# Substitutions in a minibinder for a type II secretion G protein

The target is a type II secretion system G family protein from Burkholderiales: MALLLSISVPKYFHSLDYSKEVILKENLRVVRKTIDQYYSDAGHYPDDLDELVAKKYLRALPVDPITDSTATWILIAPEDIKSGKLFDLHSGAQGATRDGIAFSQL

The starting binder has 88 residues: SEEEIERLVEAFIRILREEFGDDPNPYDSYDELSDEEKAEYFEEFEAAMRSGDEADRRKEVRAQRRAGVAYFFLLQLFLRYLEALAAQ

In silico complex, binder last:
């Protein structure tokens, strides 16, 4: 009994964590690409993620797979604050990838 | 196995990128659905993922994209599928 439960739980825990890391990275890639497209079209950066949805650059806000929330993204402004408010983003999640890179630094 | 789950997520990301191309967001939002409707989409998605090989998974992604399901919702559906696999 205990051996079977131990084998089942450890076998899948790491692969789910890895899958969340991959999905988080994909979320970041897609949003960053979308920000770049917005800038190319508009000549300035968007104000926030909601503007990307409102202007139909995204159909929905990404859900951070680590926090299970759309509200925990950390938005990074461009150096020239006159050019907009959303240049880049990071996960607001605590913790790190299995390679040791903080989720907030992906 | 763990290796199979890791290969599945990487293959699914590749399929998403290929089917959506440079436009990850044809308009119409999954967010406007009730929790019950979202659960029904998950059941249909899960059935397609379990019953097929990579070609069937690609066909399902294409169908969901044509139905207007957002890129990010497909990622969430797939994560939920992987969680269901891990619970077996």
């Amino acid at each position: 009994m205990a051996l079977l439960l131990s084998i089942s739980v450890p076998k899948y825990f790491h692969s789910l964590d890895y899958s969340k890391e991959v999905i988080l990275k994909e979320n970041l890639r897609v949003v960053r690409k979308t920000i770049d497209q917005y800038y190319s079209d508009a000549g300035h950066y968007p104000d926030d993620l909601d503007e990307l949805v409102a202007k139909k650059y995204l159909r929905a806000l990404p859900v951070d797979p680590i926090t299970d929330s759309t509200a925990t993204w950390i938005l990074i402004a461009p150096e020239d604050i006159k050019s907009g408010k959303l240049f880049d983003l990071h996960s607001g999640a605590q913790g790190a990838t299995r390679d040791g890179i903080a989720f907030s630094q992906l | 196995s763990e290796e199979e789950i890791e290969r599945l997520v990487e293959a699914f990301i590749r399929i998403l990128r290929e089917e959506f191309g440079d436009d990850p967001n044809p308009y119409d939002s999954y967010d406007e659905l009730s929790d019950e409707e979202k659960a029904e989409y998950f059941e249909e998605f899960e059935a397609a993922m379990r019953s097929g090989d990579e070609a069937d998974r690609r066909k399902e992604v294409r169908a969901q994209r044509r139905a207007g399901v957002a890129y990010f919702f497909l990622l969430q559906l797939f994560l939920r599928y992987l969680e269901a696999l891990a619970a077996q």

The site is a target helix and neighbouring loops. Binder helix 1 runs along target Tyr12 to Arg29, helix 4 covers target Ile23, Val30 and Pro62, and the binder's loops gather around target Arg59.

All structures and effects on binding here are computed estimates, presumably reasonable but not measured. Each design modifies the best so far, called the incumbent, and is compared with it.

## Asparagine 25 to lysine, leucine 79 to isoleucine

Binder loop residue Asn25 rests against target Leu58 and Arg59, and Leu79 in binder helix 4 against target Lys20 and Ile23. Say we make both substitutions. Gain, loss, or no real change in binding?

Prediction: Loss, so the starting design stays. Binder Lys25 only grazes the target loop, Ile79 trades target Lys20 for Pro65, and binder Pro26 loses its backbone hydrogen bond to target Arg59. A loosened loop may contribute, but neither substitution is isolated.

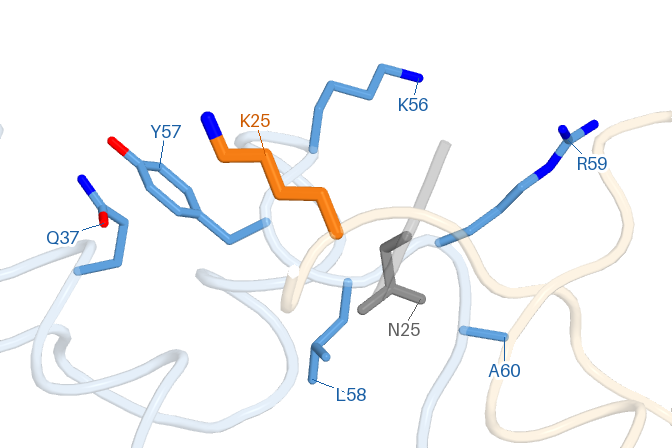
Asparagine 25 to lysine near target Lys56 to Arg59, with the old side chain gray, the new orange and target residues blue. Here and below, any dashes link polar atoms that lie close in one sampled model; the text follows the consensus of the predictions, so the two can differ.

## Isoleucine 13 to tyrosine, phenylalanine 72 to tyrosine

In binder helix 1, Ile13 touches target Glu26. In helix 4, Phe72 nestles among target Asn27, Val30, Val31, Leu58 and Pro62. Suppose both become tyrosine. Is this a poorer binder?

Prediction: Yes, far poorer. No reliable bound arrangement emerges, so contacts cannot explain it. Extra bulk or a buried hydroxyl might be responsible.

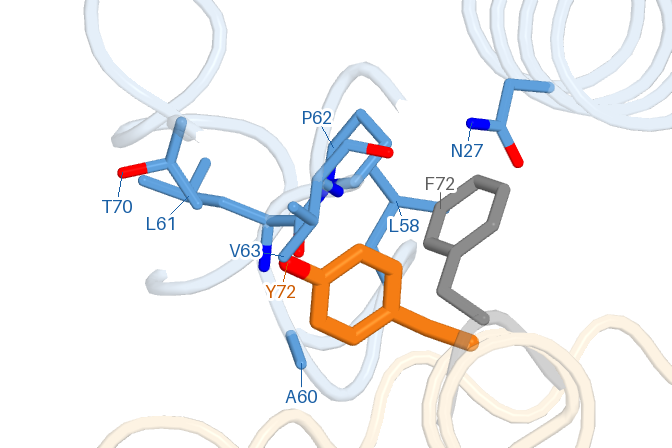
Phenylalanine 72 to tyrosine, overlaid on the earlier pose, near target Asn27, Leu58 and Pro62.

## Glutamate 2 to tyrosine

Binder Glu2, at the start of helix 1, lies against target Ser15. Does tyrosine here bring stronger binding than the incumbent's?

Prediction: No, binding weakens. The tyrosine reaches target Lys11 and Tyr12 and makes a backbone hydrogen bond with Ser15, but binder Ile5 loses target Tyr12. The ring may disturb its neighbour's packing.

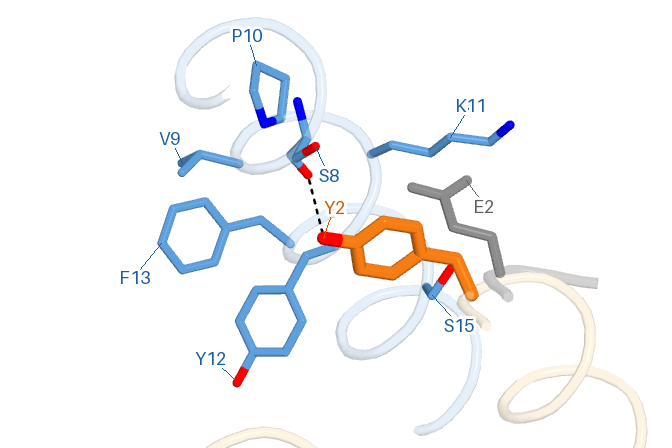
Glutamate 2 to tyrosine near target Lys11, Tyr12 and Ser15.

## Isoleucine 13 to valine

Say we shorten binder Ile13, which leans on target Glu26, to valine. Gain, loss, or no real change?

Prediction: Gain, and this design becomes the incumbent. Valine keeps the contact, and binder Arg17 now packs against target Glu26, already its salt-bridge partner. Removing one carbon plausibly lets that pair settle together.

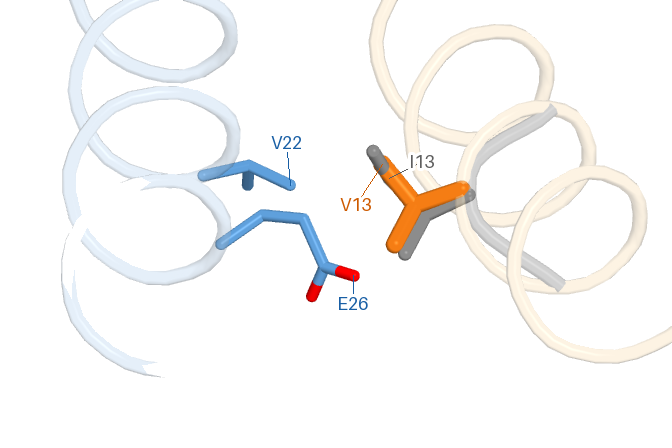
Isoleucine 13 to valine beside target Val22 and Glu26.

## Leucine 75 to glutamine

Binder Leu75, in helix 4, presses against target Ile23 and Glu26. Suppose glutamine takes its place. Is the binder poorer?

Prediction: Yes, much poorer. Glutamine keeps target Ile23 and hydrogen-bonds to Asn27 but leaves Glu26, while binder Leu79 loses target Lys20. The new bond probably cannot repay the cost of taking an amide out of water and giving up hydrophobic packing.

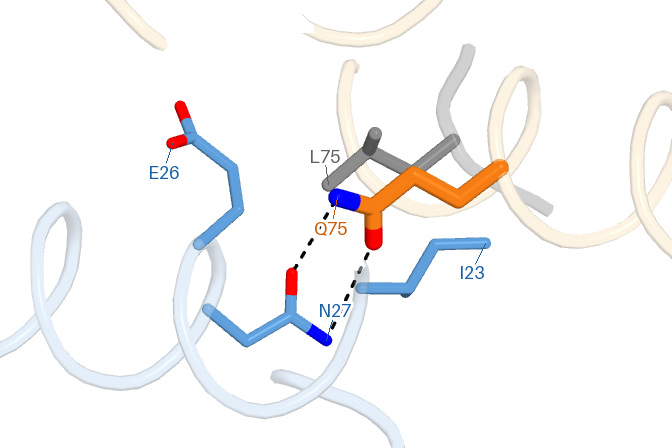
Leucine 75 to glutamine among target Ile23, Glu26 and Asn27.

## Glutamate 2 to aspartate, phenylalanine 45 to leucine

Binder Glu2 now touches target Tyr12 and Ser15, while Phe45, in binder helix 2, has no lasting target contact. Do these substitutions strengthen binding?

Prediction: Yes, stronger binding results, and both carry forward. Aspartate keeps those contacts and adds a hydrogen bond to target Ser15, though binder Val9 loses target Ile23. The shorter acid may suit the serine, but binder Leu45, still off the interface, could contribute through the fold.

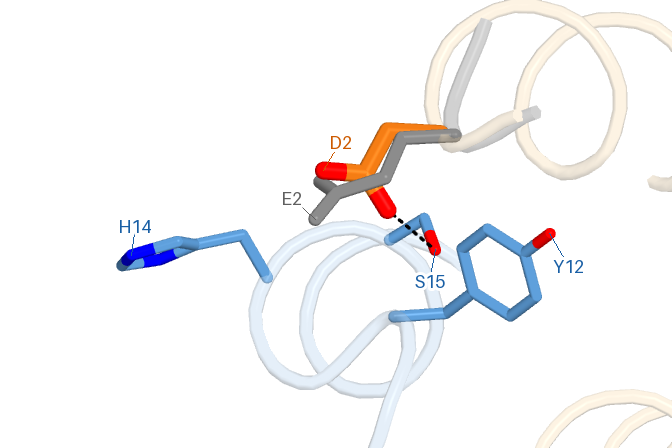
Glutamate 2 to aspartate near target Tyr12, His14 and Ser15.

## Arginine 17 to leucine, aspartate 22 to phenylalanine, phenylalanine 72 to arginine

Binder Arg17 pairs with target Glu26, close to the like-charged Arg29. Binder loop residue Asp22 pairs with target Lys33, and binder Phe72 occupies a largely nonpolar patch. Say we replace all three. Gain, loss, or no real change?

Prediction: A large loss. The binder cannot be placed with confidence, so any explanation is conjecture. Removing salt bridges and putting a charge among nonpolar side chains could both be costly.

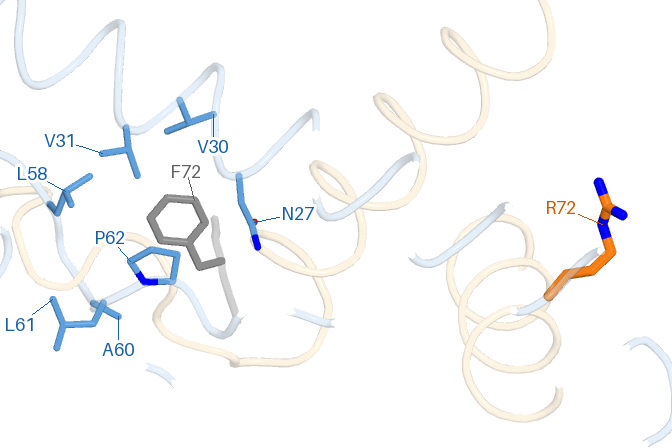
Phenylalanine 72 to arginine, overlaid on the earlier pose, near target Val30, Val31 and Leu58.

## Aspartate 2 to glutamine

Binder Asp2 touches target Tyr12 and hydrogen-bonds to Ser15. Suppose glutamine is present instead. Does the binder become poorer?

Prediction: Yes, poorer. Glutamine exchanges target Tyr12 for Lys11, and the bond with Ser15 now involves backbone. As with tyrosine, a longer, uncharged side chain seems less suited to this spot.

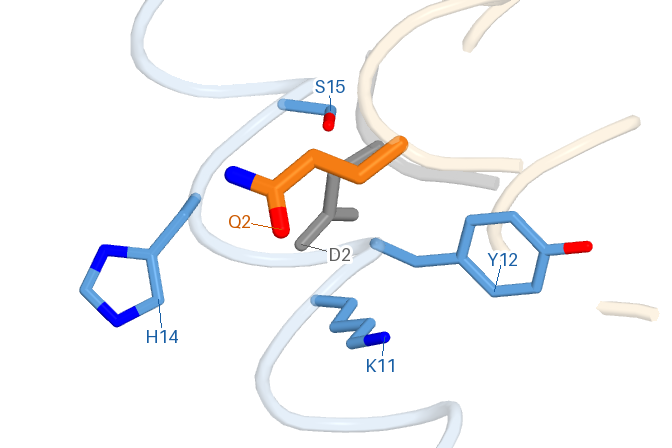
Aspartate 2 to glutamine near target Lys11, Tyr12 and Ser15.

## Leucine 75 to glutamine, on the current incumbent

With Asp2 and Leu45 in the binder, its Leu75 still meets target Ile23 and Glu26. Does glutamine strengthen binding in this setting?

Prediction: No, binding weakens. Glutamine again hydrogen-bonds to target Asn27, this time keeping neither of leucine's contacts. The repeated result suggests that this position needs nonpolar packing.

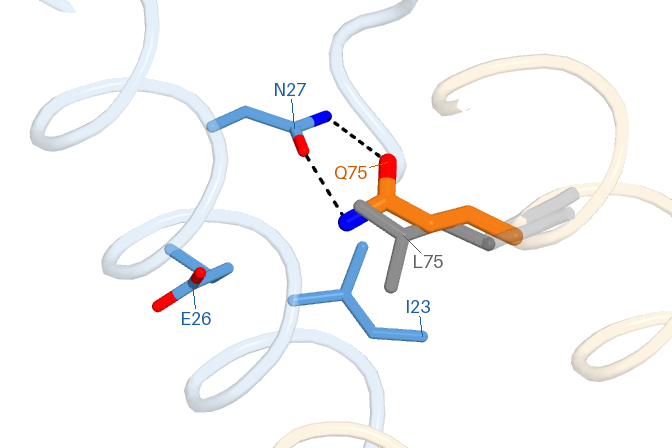
Leucine 75 to glutamine beside target Ile23, Glu26 and Asn27.

## Glutamate 83 to aspartate

Binder Glu83, late in helix 4, lies on target Leu16. Say we shorten it to aspartate. Gain, loss, or no real change?

Prediction: Loss. Aspartate scarcely reaches the leucine, and binder Asp22 loses its backbone hydrogen bond to target Lys33. Since the charge is unchanged, glutamate's extra methylene is probably what matters.

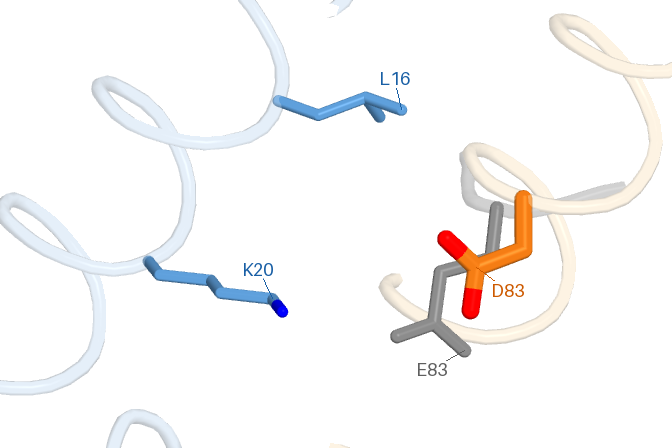
Glutamate 83 to aspartate near target Leu16 and Lys20.

## Aspartate 2 to glutamine, valine 9 to leucine, glutamine 88 to tyrosine

Binder Asp2 meets target Tyr12 and Ser15, and Val9, in binder helix 1, meets target Tyr18, Ser19 and Val22. The binder's terminal Gln88 has no stable partner. Suppose all three change. Is this a poorer binder?

Prediction: Yes, far poorer. Binder Leu9 adds target Ile23 and binder Tyr88 brushes target Tyr12, but Gln2, Ile5, Glu6 and Glu10 in the binder all lose contacts. Helix 1 may be displaced, though the blame cannot be apportioned.

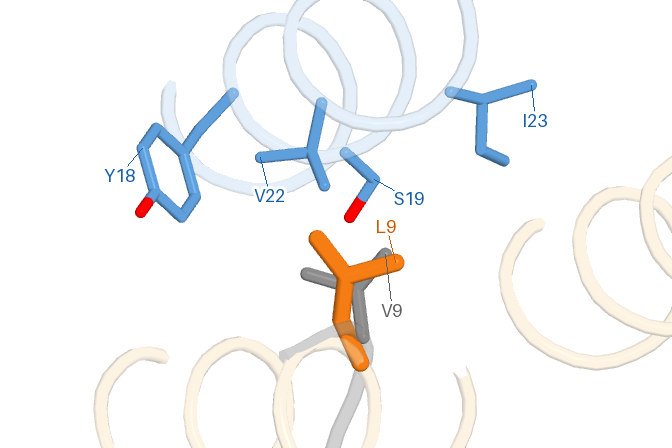
Valine 9 to leucine among target Tyr18, Ser19, Val22 and Ile23.

## Valine 9 to methionine

Binder Val9 sits against target Tyr18, Ser19 and Val22. Does methionine alone bring stronger binding?

Prediction: No, binding weakens. Methionine gains target Ile23 but loses Tyr18, and binder Arg17 stops packing against target Glu26. A long, flexible chain may fit poorly where the helices approach closely.

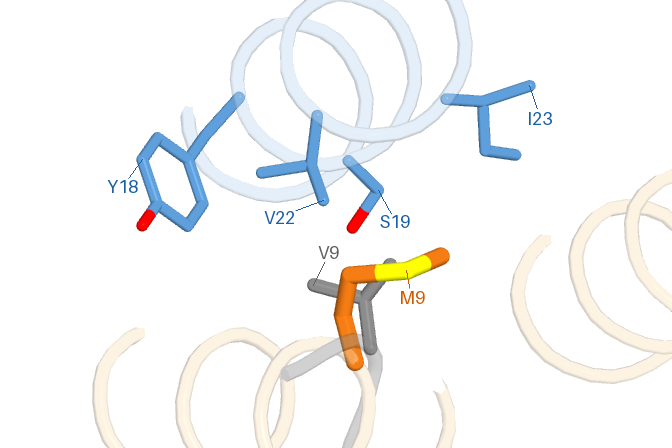
Valine 9 to methionine among target Tyr18, Ser19, Val22 and Ile23.

## Valine 9 to alanine

Say we instead trim binder Val9, with those same neighbours, to alanine. Gain, loss, or no real change?

Prediction: Loss. Alanine keeps target Ser19 and Val22 but misses Tyr18, and backbone hydrogen bonds to target Lys33 and Arg59 disappear elsewhere. Position 9 appears to prefer something of valine's size and shape.

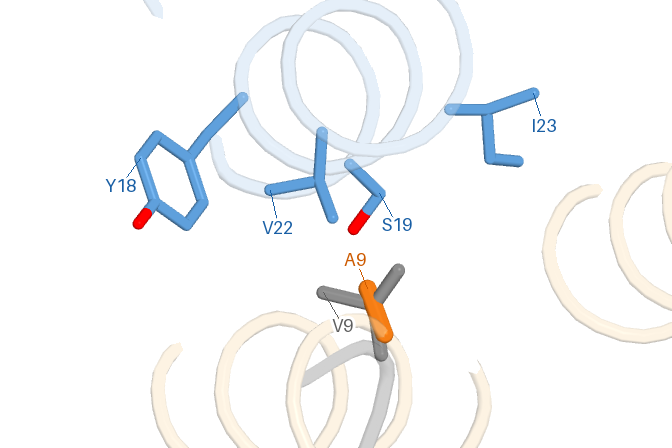
Valine 9 to alanine near target Tyr18, Ser19 and Val22.

## Proline 24 to alanine

Binder loop residue Pro24 rests on target Val30. Suppose alanine replaces it. Is the binder poorer?

Prediction: Yes, much poorer. Alanine only skims the valine. Proline's ring supplies nonpolar surface and restricts the backbone, and losing both may explain so large an effect.

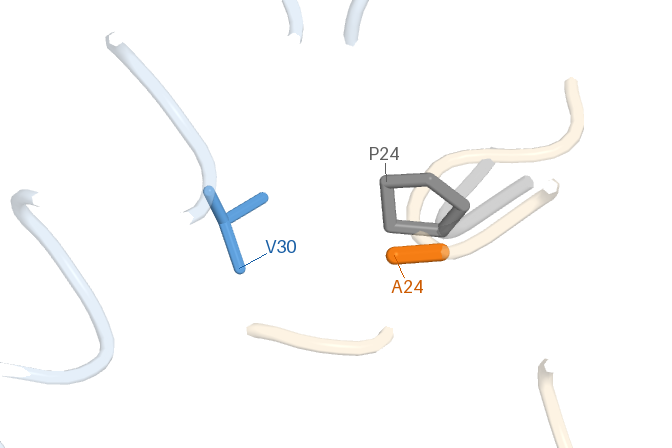
Proline 24 to alanine beside target Val30.

## Phenylalanine 72 to leucine

Binder Phe72 contacts target Asn27, Val30, Val31, Leu58 and Pro62. Does leucine bring stronger binding than the incumbent's?

Prediction: Yes, stronger binding results, making this the incumbent. Leucine retains only target Asn27 and Val30, while binder Tyr71 gains a hydrogen bond to target Arg29. Although some packing elsewhere also goes, the smaller hydrophobe may let helix 4 sit more comfortably.

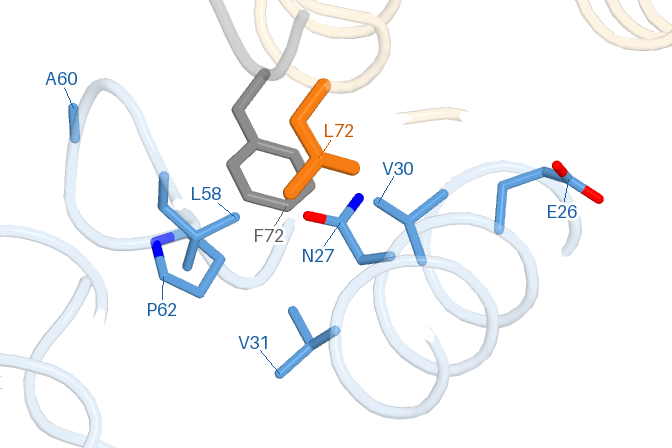
Phenylalanine 72 to leucine near target Asn27, Val30, Leu58 and Pro62.

## Aspartate 23 to asparagine, glutamate 32 to glycine, leucine 33 to histidine

In the binder loop, Asp23 hydrogen-bonds to target Gln37, Glu32 has no steady partner, and Leu33 touches target Arg59. Say we make all three substitutions. Gain, loss, or no real change?

Prediction: No real change, so the incumbent stays. Binder Asn23 loses the hydrogen bond, while His33 forms one to target Arg59, which binder Gly32 just brushes. These effects may cancel.

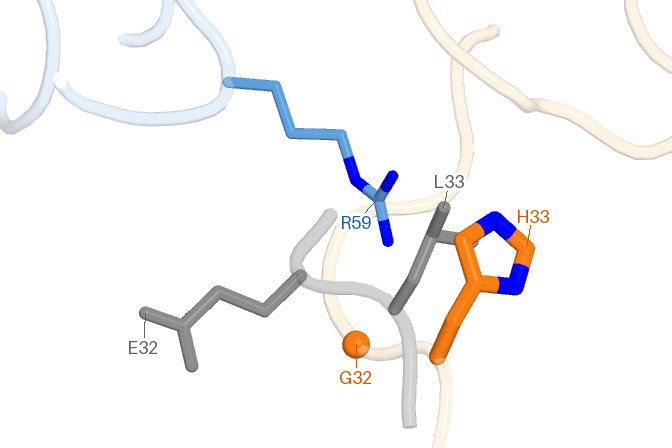
Leucine 33 to histidine and glutamate 32 to glycine beside target Arg59.

## Valine 9 to threonine, tyrosine 30 to threonine, alanine 70 to serine

Binder Val9 now touches target Ser19 and Val22. In the binder's loops, Ala70 has no lasting target contact, and Tyr30 lies against target Tyr57 and Arg59. Suppose all three change. Is this a poorer binder?

Prediction: No, a better one, and all three carry forward. Binder Thr9 keeps valine's contacts and hydrogen-bonds to target Ser19. Binder Thr30 hydrogen-bonds to target Arg59, which binder Ser70 lightly touches. The new bonds may outweigh packing lost at binder Ile5 and Glu6, but no single substitution can take the credit.

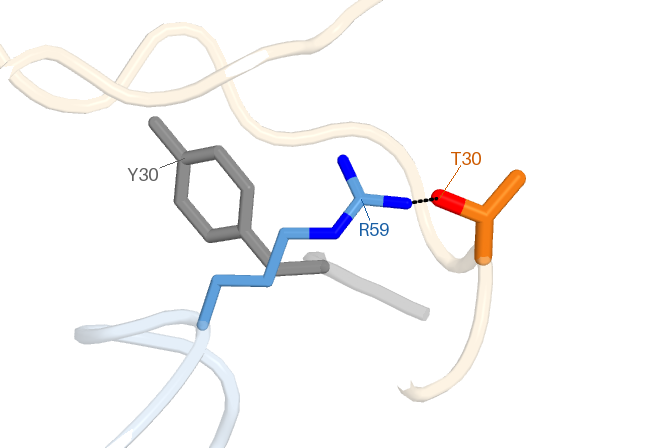
Tyrosine 30 to threonine beside target Arg59, with the earlier binder overlaid on this design's pose.

## Leucine 72 to phenylalanine

Binder Leu72 touches target Asn27 and Val30. Does restoring phenylalanine now strengthen binding?

Prediction: No, binding weakens. The ring regains target Val31, Leu58 and Pro62, so lost contacts are not the explanation. Leucine is favored in both settings, perhaps because the rigid ring crowds the patch.

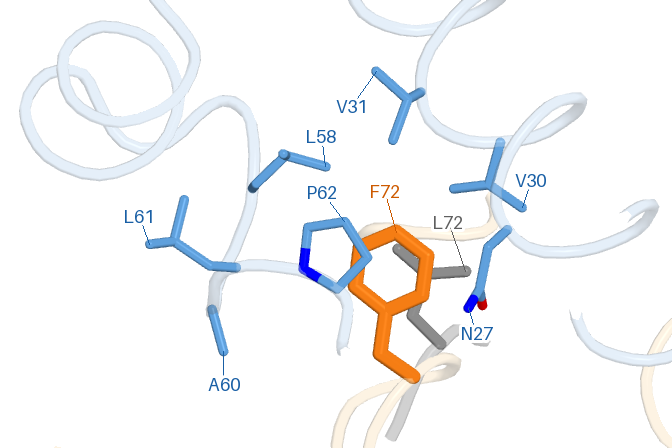
Leucine 72 to phenylalanine near target Val30, Val31, Leu58 and Pro62.

## Valine 13 to alanine, serine 70 to glycine, glutamine 88 to histidine

Binder Val13 rests on target Glu26, binder Ser70 grazes target Arg59, and binder Gln88 has no steady partner. Say we substitute all three. Gain, loss, or no real change?

Prediction: Loss. Alanine leaves target Glu26 and hardly reaches Val22, while neither glycine nor histidine engages the target. Reduced packing or a more flexible loop could be responsible.

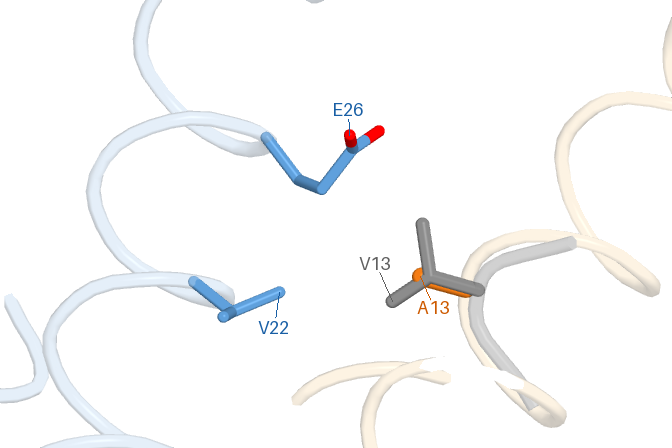
Valine 13 to alanine near target Val22 and Glu26.

## The resulting design and what the target wants

The best design overall is: SDEEIERLTEAFVRILREEFGDDPNPYDSTDELSDEEKAEYFEELEAAMRSGDEADRRKEVRAQRRAGVSYLFLLQLFLRYLEALAAQ

It carries glutamate 2 to aspartate, valine 9 to threonine, isoleucine 13 to valine, tyrosine 30 to threonine, phenylalanine 45 to leucine, alanine 70 to serine and phenylalanine 72 to leucine. It is predicted to bind far better than the start, with a confidently modelled interface.

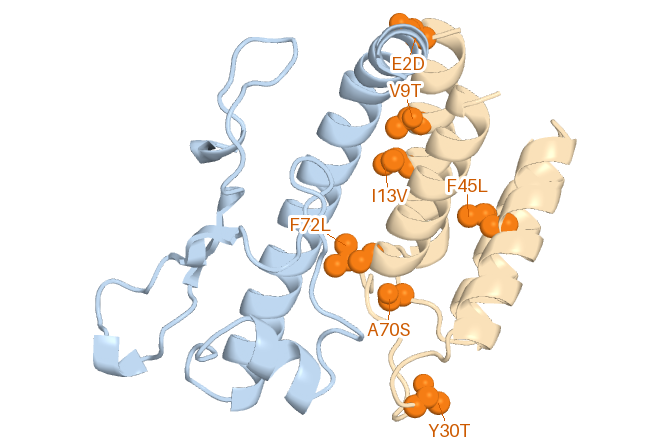
The whole final complex, with the target pale blue, the binder pale orange and the side chains that differ from the start as orange spheres.

Along binder helix 1, the predictions favor compact side chains: aspartate at 2 beside target Ser15, threonine or valine at 9 against target Ser19 and Val22, and valine at 13 against target Glu26. Binder Glu6 and Arg17 supply salt bridges to target Arg98 and Glu26, though neither is tested alone.

In the binder loop, they strongly favor Pro24 on target Val30. Hydrogen bonding to target Arg59 also seems suitable, although binder Thr30, like Thr9, arrives as part of a group.

On binder helix 4, they favor leucines at 72 and 75, covering target Val30 and Ile23, and glutamate's reach at 83 toward target Leu16. Binder Tyr71 adds hydrogen bonds to target Glu26 and Arg29, and binder Leu79 extends the nonpolar face.

The predictions argue against glutamine or tyrosine at binder position 2, side chains larger or smaller than valine at 9, a polar amide at 75, and shortening at 24 or 83. At 72, they favor a modest hydrophobe over an aromatic ring, even though the ring touches more of the target.